Interviewer: The target is the CinA C-terminal domain-containing protein from Porphyromonas macacae: MKYGLKIGTAESCTGGMIGNMLASIAGASRYYAGSIVSYSEDVKQSILGVHEDTLARYTAVSSQVAEEMAKGVFKLLRTDVAISTTGYAGPSGGTEVNPVGTVYSTIGLNGKLYTYRLSFTGSRQHIIEETTIFILRKIIEIIRNQLKQSAQ

The starting minibinder is: DIEKLEKVIRKISKLIEKLDDNDDPSNSGKNLFLRLFLAEAKFRLKRAKKNRDGGDGDDDDDDEFAKEFDEFFEEIQ

This is the structural model for those sequences.
Amino acid sequence: MKYGLKIGTAESCTGGMIGNMLASIAGASRYYAGSIVSYSEDVKQSILGVHEDTLARYTAVSSQVAEEMAKGVFKLLRTDVAISTTGYAGPSGGTEVNPVGTVYSTIGLNGKLYTYRLSFTGSRQHIIEETTIFILRKIIEIIRNQLKQSAQ
Amino acid sequence: DIEKLEKVIRKISKLIEKLDDNDDPSNSGKNLFLRLFLAEAKFRLKRAKKNRDGGDGDDDDDDEFAKEFDEFFEEIQ
């Protein structure tokens, strides 16, 4: 059985928006396996396997937690691509180091993790939308580069 | 630009129909790319229409997205 790339997500601050976008068109089952919306730290630990020590040391809004969330997607959903988001969409929350608008996102592919610290301004909805678009831009870039390599 | 996004959506939809009709498994990567591009185009169109009505969007960013598709479209001709 031949598969294209299967994509799964572990979302926190984006609330499922990335999964919603991925599922939004006919034929999404060809590439979309599912999402885990791990909004609470308890769900990050109990479902995605994020380590308690990582949460205690780095807090939920960190590159370290984003990476462990992505690893949880690989383990649970057995996808080719794993996406995670954790951040402060606002309007409240945030810290001095990670103010409102900070989002850590990991894209995992073929055993490599690429983690981004995003910084957006604006409303809660705008921050979520910009995160969603950034992620899809990165996935499309990866696939376009694979298509170019195959055509050579 | 809403008009450019709508054109991209129409082009992508036609390409997907052609790939689906051919049922060629070697096209699985192109199929994935086109469907993801379509999903992004529709998401951007919804945002652009919202921003036209009350807006804080970035019309230049949508134009760069549409340009990227046009470049890809030329590559696969």

Designer: All structures and binding changes here are computed predictions, not laboratory measurements.

Interviewer: The first trial makes the binder swaps K42V and R44D in helix 2, with E71W in helix 3. What happens?

Designer: The design is predicted to bind worse. V42 only grazes the target's I25, which the lysine lay against. D44 gives up the target's I133 but turns a like-charge encounter with its R137 into a salt bridge. W71 rests against the target's R144 and K148, while the binder's E68 and E75 lose salt bridges, perhaps outweighing the gains. The start remains the baseline.

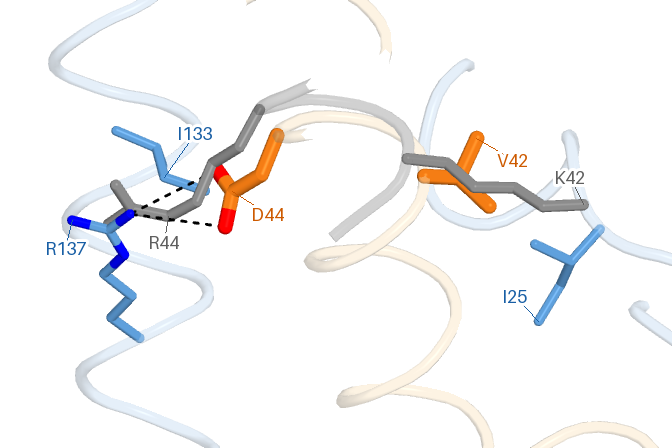
Binder swaps R44D and K42V near target I25, I133 and R137, with old side chains gray, new ones orange and target residues blue. Only one of the repeated predictions is pictured each time, with dashes for its possible hydrogen bonds; the discussion ignores those that don't recur across predictions.

Interviewer: What about L32F, F33W and R35S, all in helix 2?

Designer: Predicted binding is worse. F32 reaches further, to the target's Y3, G4 and I7, and W33 keeps the phenylalanine's partners. But where the arginine spanned the target's I25, G27, R30 and Y31 and hydrogen-bonded to its A26 backbone, the short serine keeps only Y31, a plausible cost.

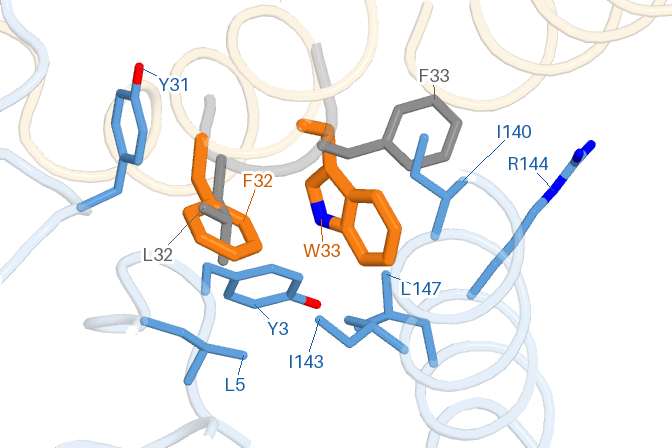
Binder swaps F33W and L32F among target Y3, L5, Y31, I143 and L147.

Interviewer: And E40W alone, in the same helix?

Designer: It is predicted to bind worse. Glutamate lay along the target's L136, R137 and I140, pairing its charge with R137. Of those, tryptophan keeps only L136, which suggests that bulk cannot replace a side chain suited to both nonpolar and charged neighbours.

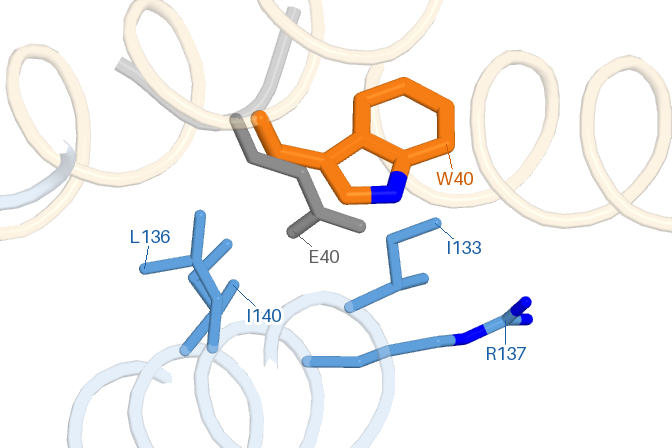
Binder swap E40W beside target L136, R137 and I140.

Interviewer: How does F33W fare with E68R and E75Q in helix 3?

Designer: Worse, by the prediction. W33 again keeps the same partners. E68 had salt bridges to the target's R137 and R144, and E75 to R144; these disappear, as does the one from the binder's E40. This basic patch probably prefers acidic partners.

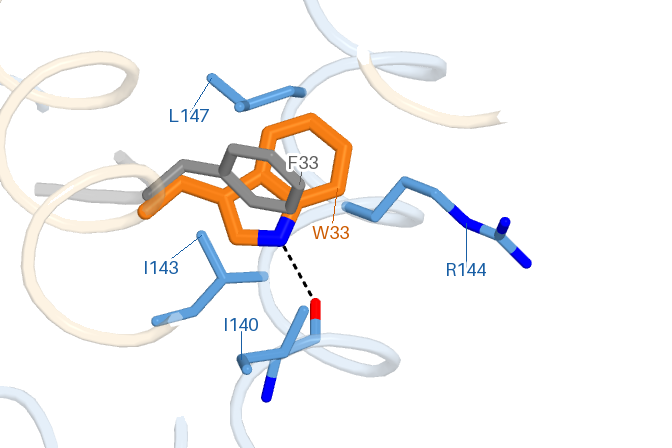
Binder swap F33W against target I140, I143, R144 and L147.

Interviewer: What do D20W, R47F and F65Q do, one in each helix?

Designer: Together they are predicted to bind far worse. W20 trades a salt bridge with the target's R30 for contact with its A26 and G27. F47 loses the salt bridge to the target's E130 and contact with its I133, meeting H126 and E129 instead. Q65 drops a faint contact with the target's R137. The lost charge pairs may be responsible.

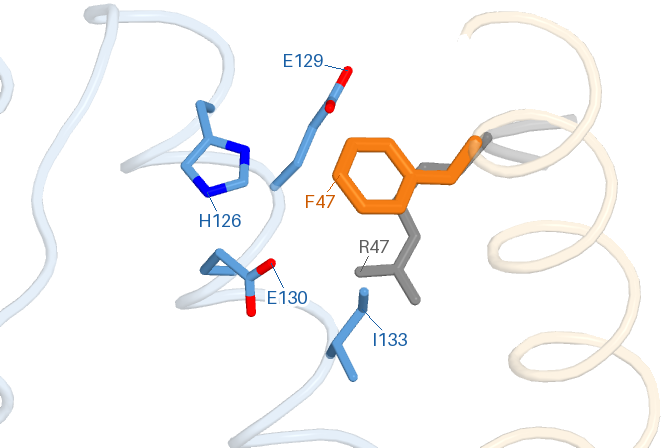
Binder swap R47F near target H126, E129, E130 and I133.

Interviewer: Suppose helix 2 takes L32F, R35G and K42L.

Designer: That variant is predicted to bind far worse. It cannot be placed reliably on the target, so its contacts are unknown. Glycine removes the side chain that covered the target's I25, G27, R30 and Y31, and tends to loosen helices, but its share of the loss is uncertain.

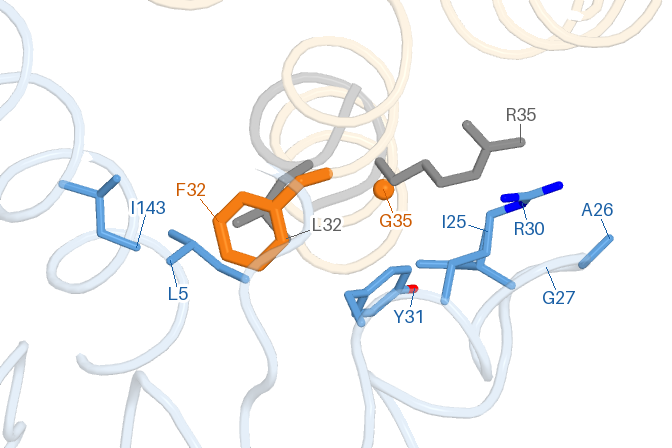
Binder swaps L32F and R35G with target L5, I25, R30, Y31 and I143.

Interviewer: What comes of D20E, in helix 1?

Designer: Predicted binding is about the same. Either acid forms the salt bridge with the target's R30, so the extra length seems to add nothing. The baseline is still the start.

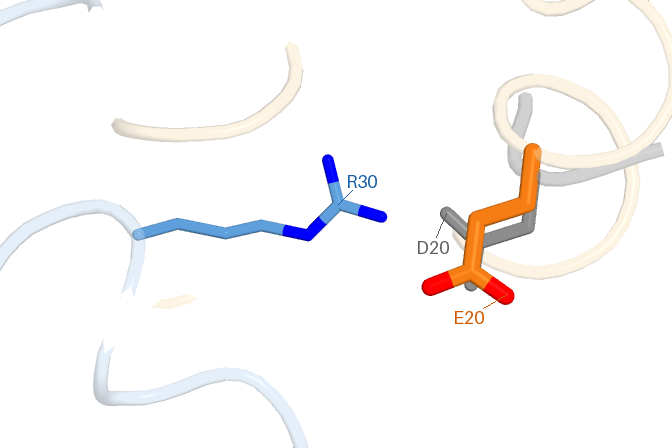
Binder swap D20E beside target R30.

Interviewer: And E40V, K42Y and E75D?

Designer: The prediction is far worse binding. Y42 stays on the target's I25, and D75 pairs with its K148 as well as R144. But V40, like the tryptophan earlier, keeps only the target's L136 and loses the R137 salt bridge, which may contribute. The binder's F43 also loses the target's M17.

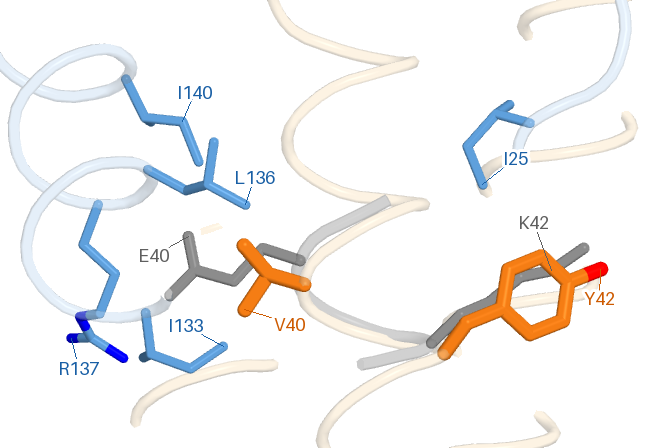
Binder swaps E40V and K42Y near target I25, L136, R137 and I140.

Interviewer: How about G29I, L38A and E40Y, along helix 2?

Designer: This set is predicted to bind worse. I29 settles against the target's L5, I143 and L147, where glycine made little contact, and A38 still meets its I25. Y40 keeps the glutamate's neighbours, with a hydrogen bond replacing the salt bridge. That exchange may matter, as may the binder's L36 losing the target's I7, Y31 and I140.

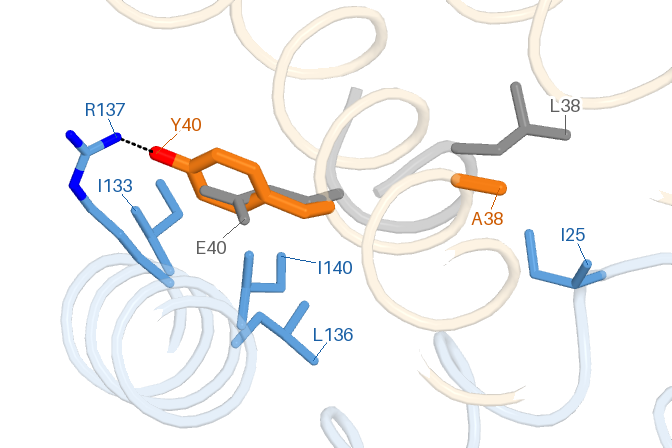
Binder swaps E40Y and L38A beside target I25, L136, R137 and I140.

Interviewer: What follows from N31S, L32S and E40I in that helix?

Designer: Binding is predicted to be far worse. Leucine 32 nestled among the target's L5, Y31 and I143; serine there merely brushes its R30 and Y31, and the binder's S31 adds little. I40 reaches the target's M21 but cannot pair with its R137. Losing both nonpolar cover and a charge pair is a likely explanation.

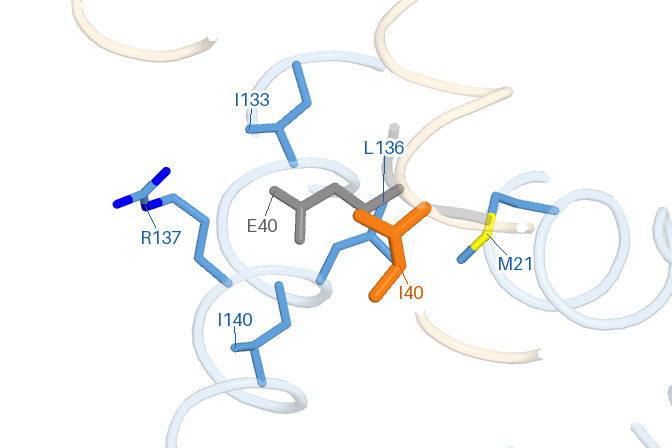
Binder swap E40I among target M21, L136, R137 and I140.

Interviewer: And G29N alone?

Designer: It is predicted to bind better and becomes the baseline. Glycine only skimmed the target's I143 and L147, whereas asparagine rests against L147, although the binder's F33 loses the target's I140. The added contact may help, or replacing glycine may steady helix 2. Isoleucine reached L147 too, but its companion swaps could have hidden any benefit.

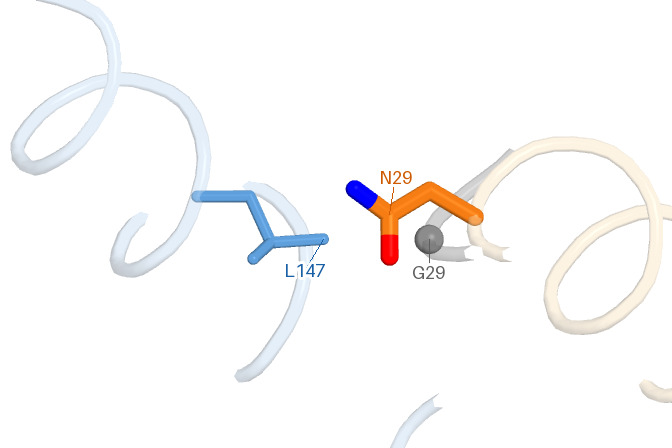
Binder swap G29N next to target L147.

Interviewer: With N29 in place, what do F33I, E40W and F72Q do?

Designer: They make predicted binding worse. I33 keeps the target's I143 and R144 but loses its L147. W40 adds the target's I133, and Q72, in helix 3, adds a hydrogen bond to its R144, while the binder's E75 loses its salt bridge there. Removing the acid at binder position 40 may again count.

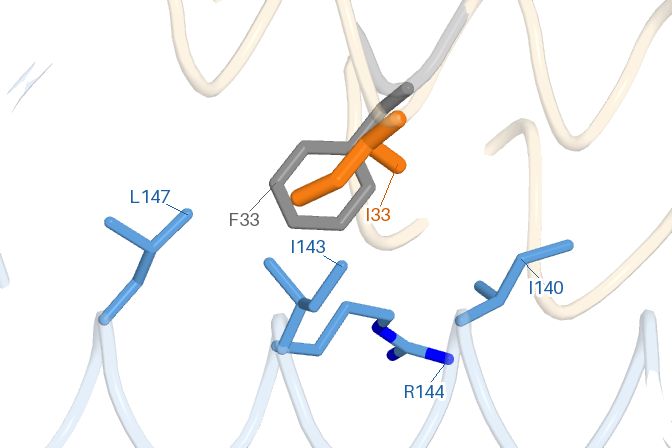
Binder swap F33I facing target I140, I143, R144 and L147.

Interviewer: What about E64R, in helix 3?

Designer: Predicted binding is essentially unchanged, so the swap is dropped. Glutamate hardly reached the target's R137, and arginine puts a like charge near it at no evident cost, suggesting a peripheral position.

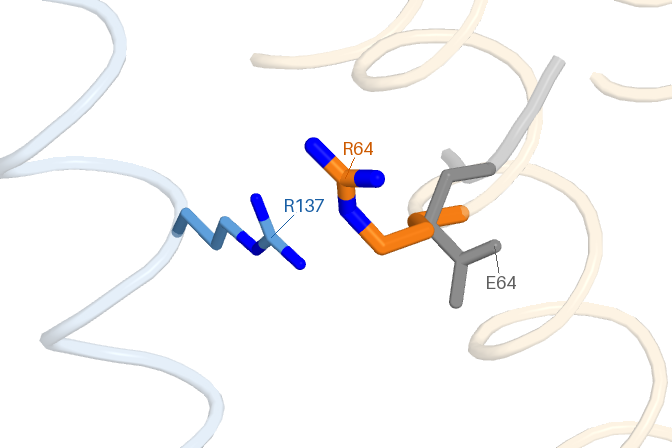
Binder swap E64R near target R137.

Interviewer: How do P25E and R44N in helix 2 fare with F72Y?

Designer: The result is predicted to bind far worse. Binder position 25 has no stable contact either way. N44 removes a like charge near the target's R137 but nearly lets go of its I133, while Y72 keeps the target's R144 and adds I140. The contacts do not explain so large a drop.

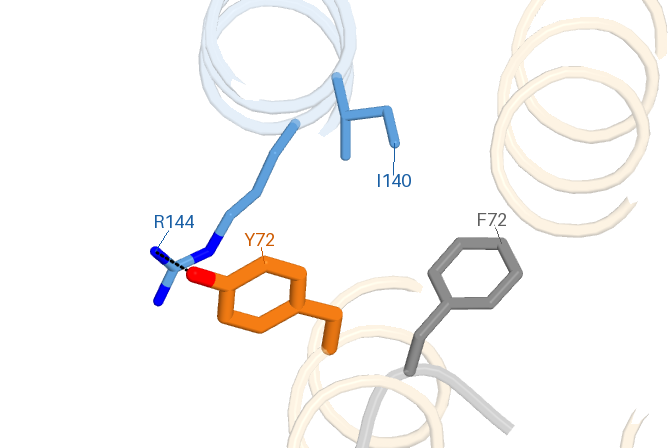
Binder swap F72Y beside target I140 and R144.

Interviewer: And F33D, L38Y and F72Y?

Designer: Far worse binding is predicted here too. Both tyrosines keep their predecessors' partners, the target's I25 and R144. D33, however, scarcely reaches the target's I143, R144 and L147, which phenylalanine covered. A short, charged side chain probably suits that largely greasy surface poorly.

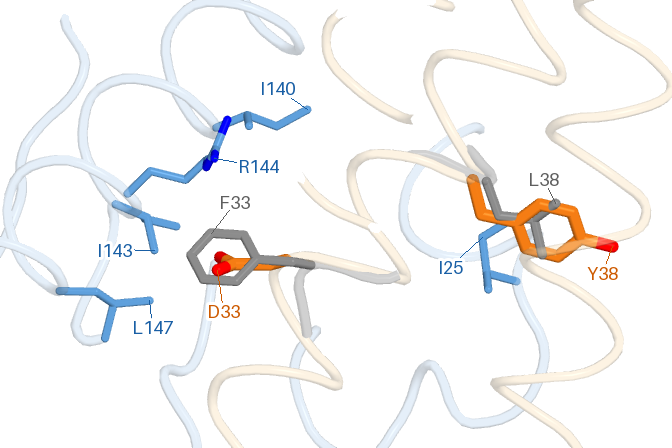
Binder swaps F33D and L38Y with target I25, I143, R144 and L147.

Interviewer: What happens with F33L, R35Y and E68D?

Designer: This design is predicted to bind better, and all three swaps join the baseline. L33 stays nonpolar, exchanging the target's L147 for I140. Y35 keeps the target's I25 and Y31, gives up the bond to its A26 backbone, and hydrogen-bonds to its R30, where arginine had brought a like charge. D68 pairs with the target's R144 as well as R137. Relieving repulsion is a plausible reason, but no swap is tested alone.

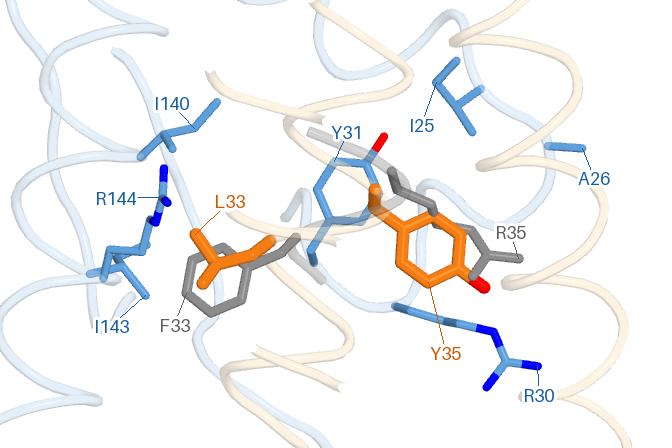
Binder swaps R35Y and F33L among target I25, R30, Y31, I140 and I143.

Interviewer: From there, what about D20E, N31L and F43L?

Designer: Predicted binding is better, making this the baseline. L43, in helix 2, keeps the target's M17, M21, T132 and I133 but leaves its E129. E20 and L31 make only glancing contacts around the target's R30. The binder's L36 now meets the target's I7, and binder A39 meets target L136. Perhaps the smaller leucine lets the helix seat more snugly; D20E was neutral earlier, but N31L could contribute.

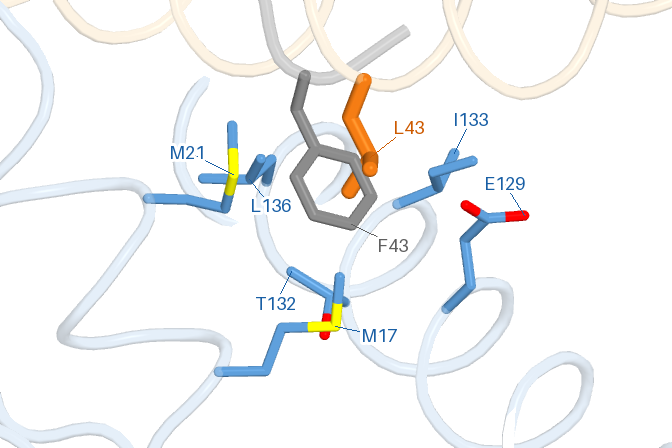
Binder swap F43L near target M17, M21, T132 and I133.

Interviewer: And S13R, in helix 1?

Designer: It is predicted to bind about as well, and the baseline stays. Neither serine nor arginine holds a contact with the target, and small gains elsewhere make no evident difference.

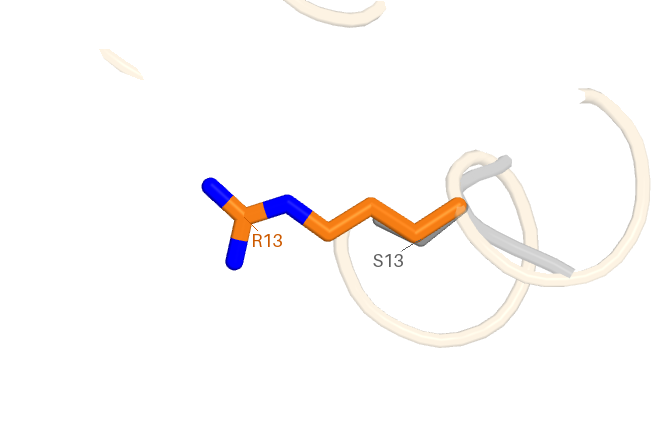
Binder swap S13R, with no target residue close enough to draw.

Interviewer: Which design comes out best overall?

Designer: The one carrying D20E, G29N, N31L, F33L, R35Y, F43L and E68D. It has a confidently modelled interface and is predicted to bind far better than the start: DIEKLEKVIRKISKLIEKLEDNDDPSNSNKLLLLYLFLAEAKLRLKRAKKNRDGGDGDDDDDDEFAKDFDEFFEEIQ

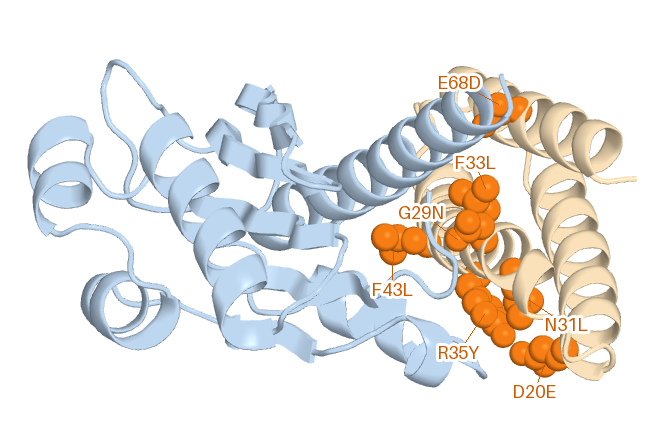
The final complex, with the target pale blue, the binder pale orange and side chains that differ from the start as orange spheres.

Interviewer: So what does this target want from a binder?

Designer: The predictions favor a nonpolar face on helix 2. Leucines at binder positions 32, 33, 36 and 43 cover a target surface running from L5, Y31 and I143 past I140 to M17 and M21. Alongside, they favor asparagine at 29 against the target's L147, and at 35 a large side chain able to hydrogen-bond, such as tyrosine beside the target's R30.

Around that face, they favor complementary charges: binder acids at 40, 68 and 75 for the target's R137, R144 and K148, and the binder's R47 and K50 for the target's E130 and E129. They disfavor replacing the binder's E40. They also disfavor serine at 32, aspartate at 33, tiny side chains at 35 and replacing the binder's R44 or R47, though those warnings rest on combined swaps.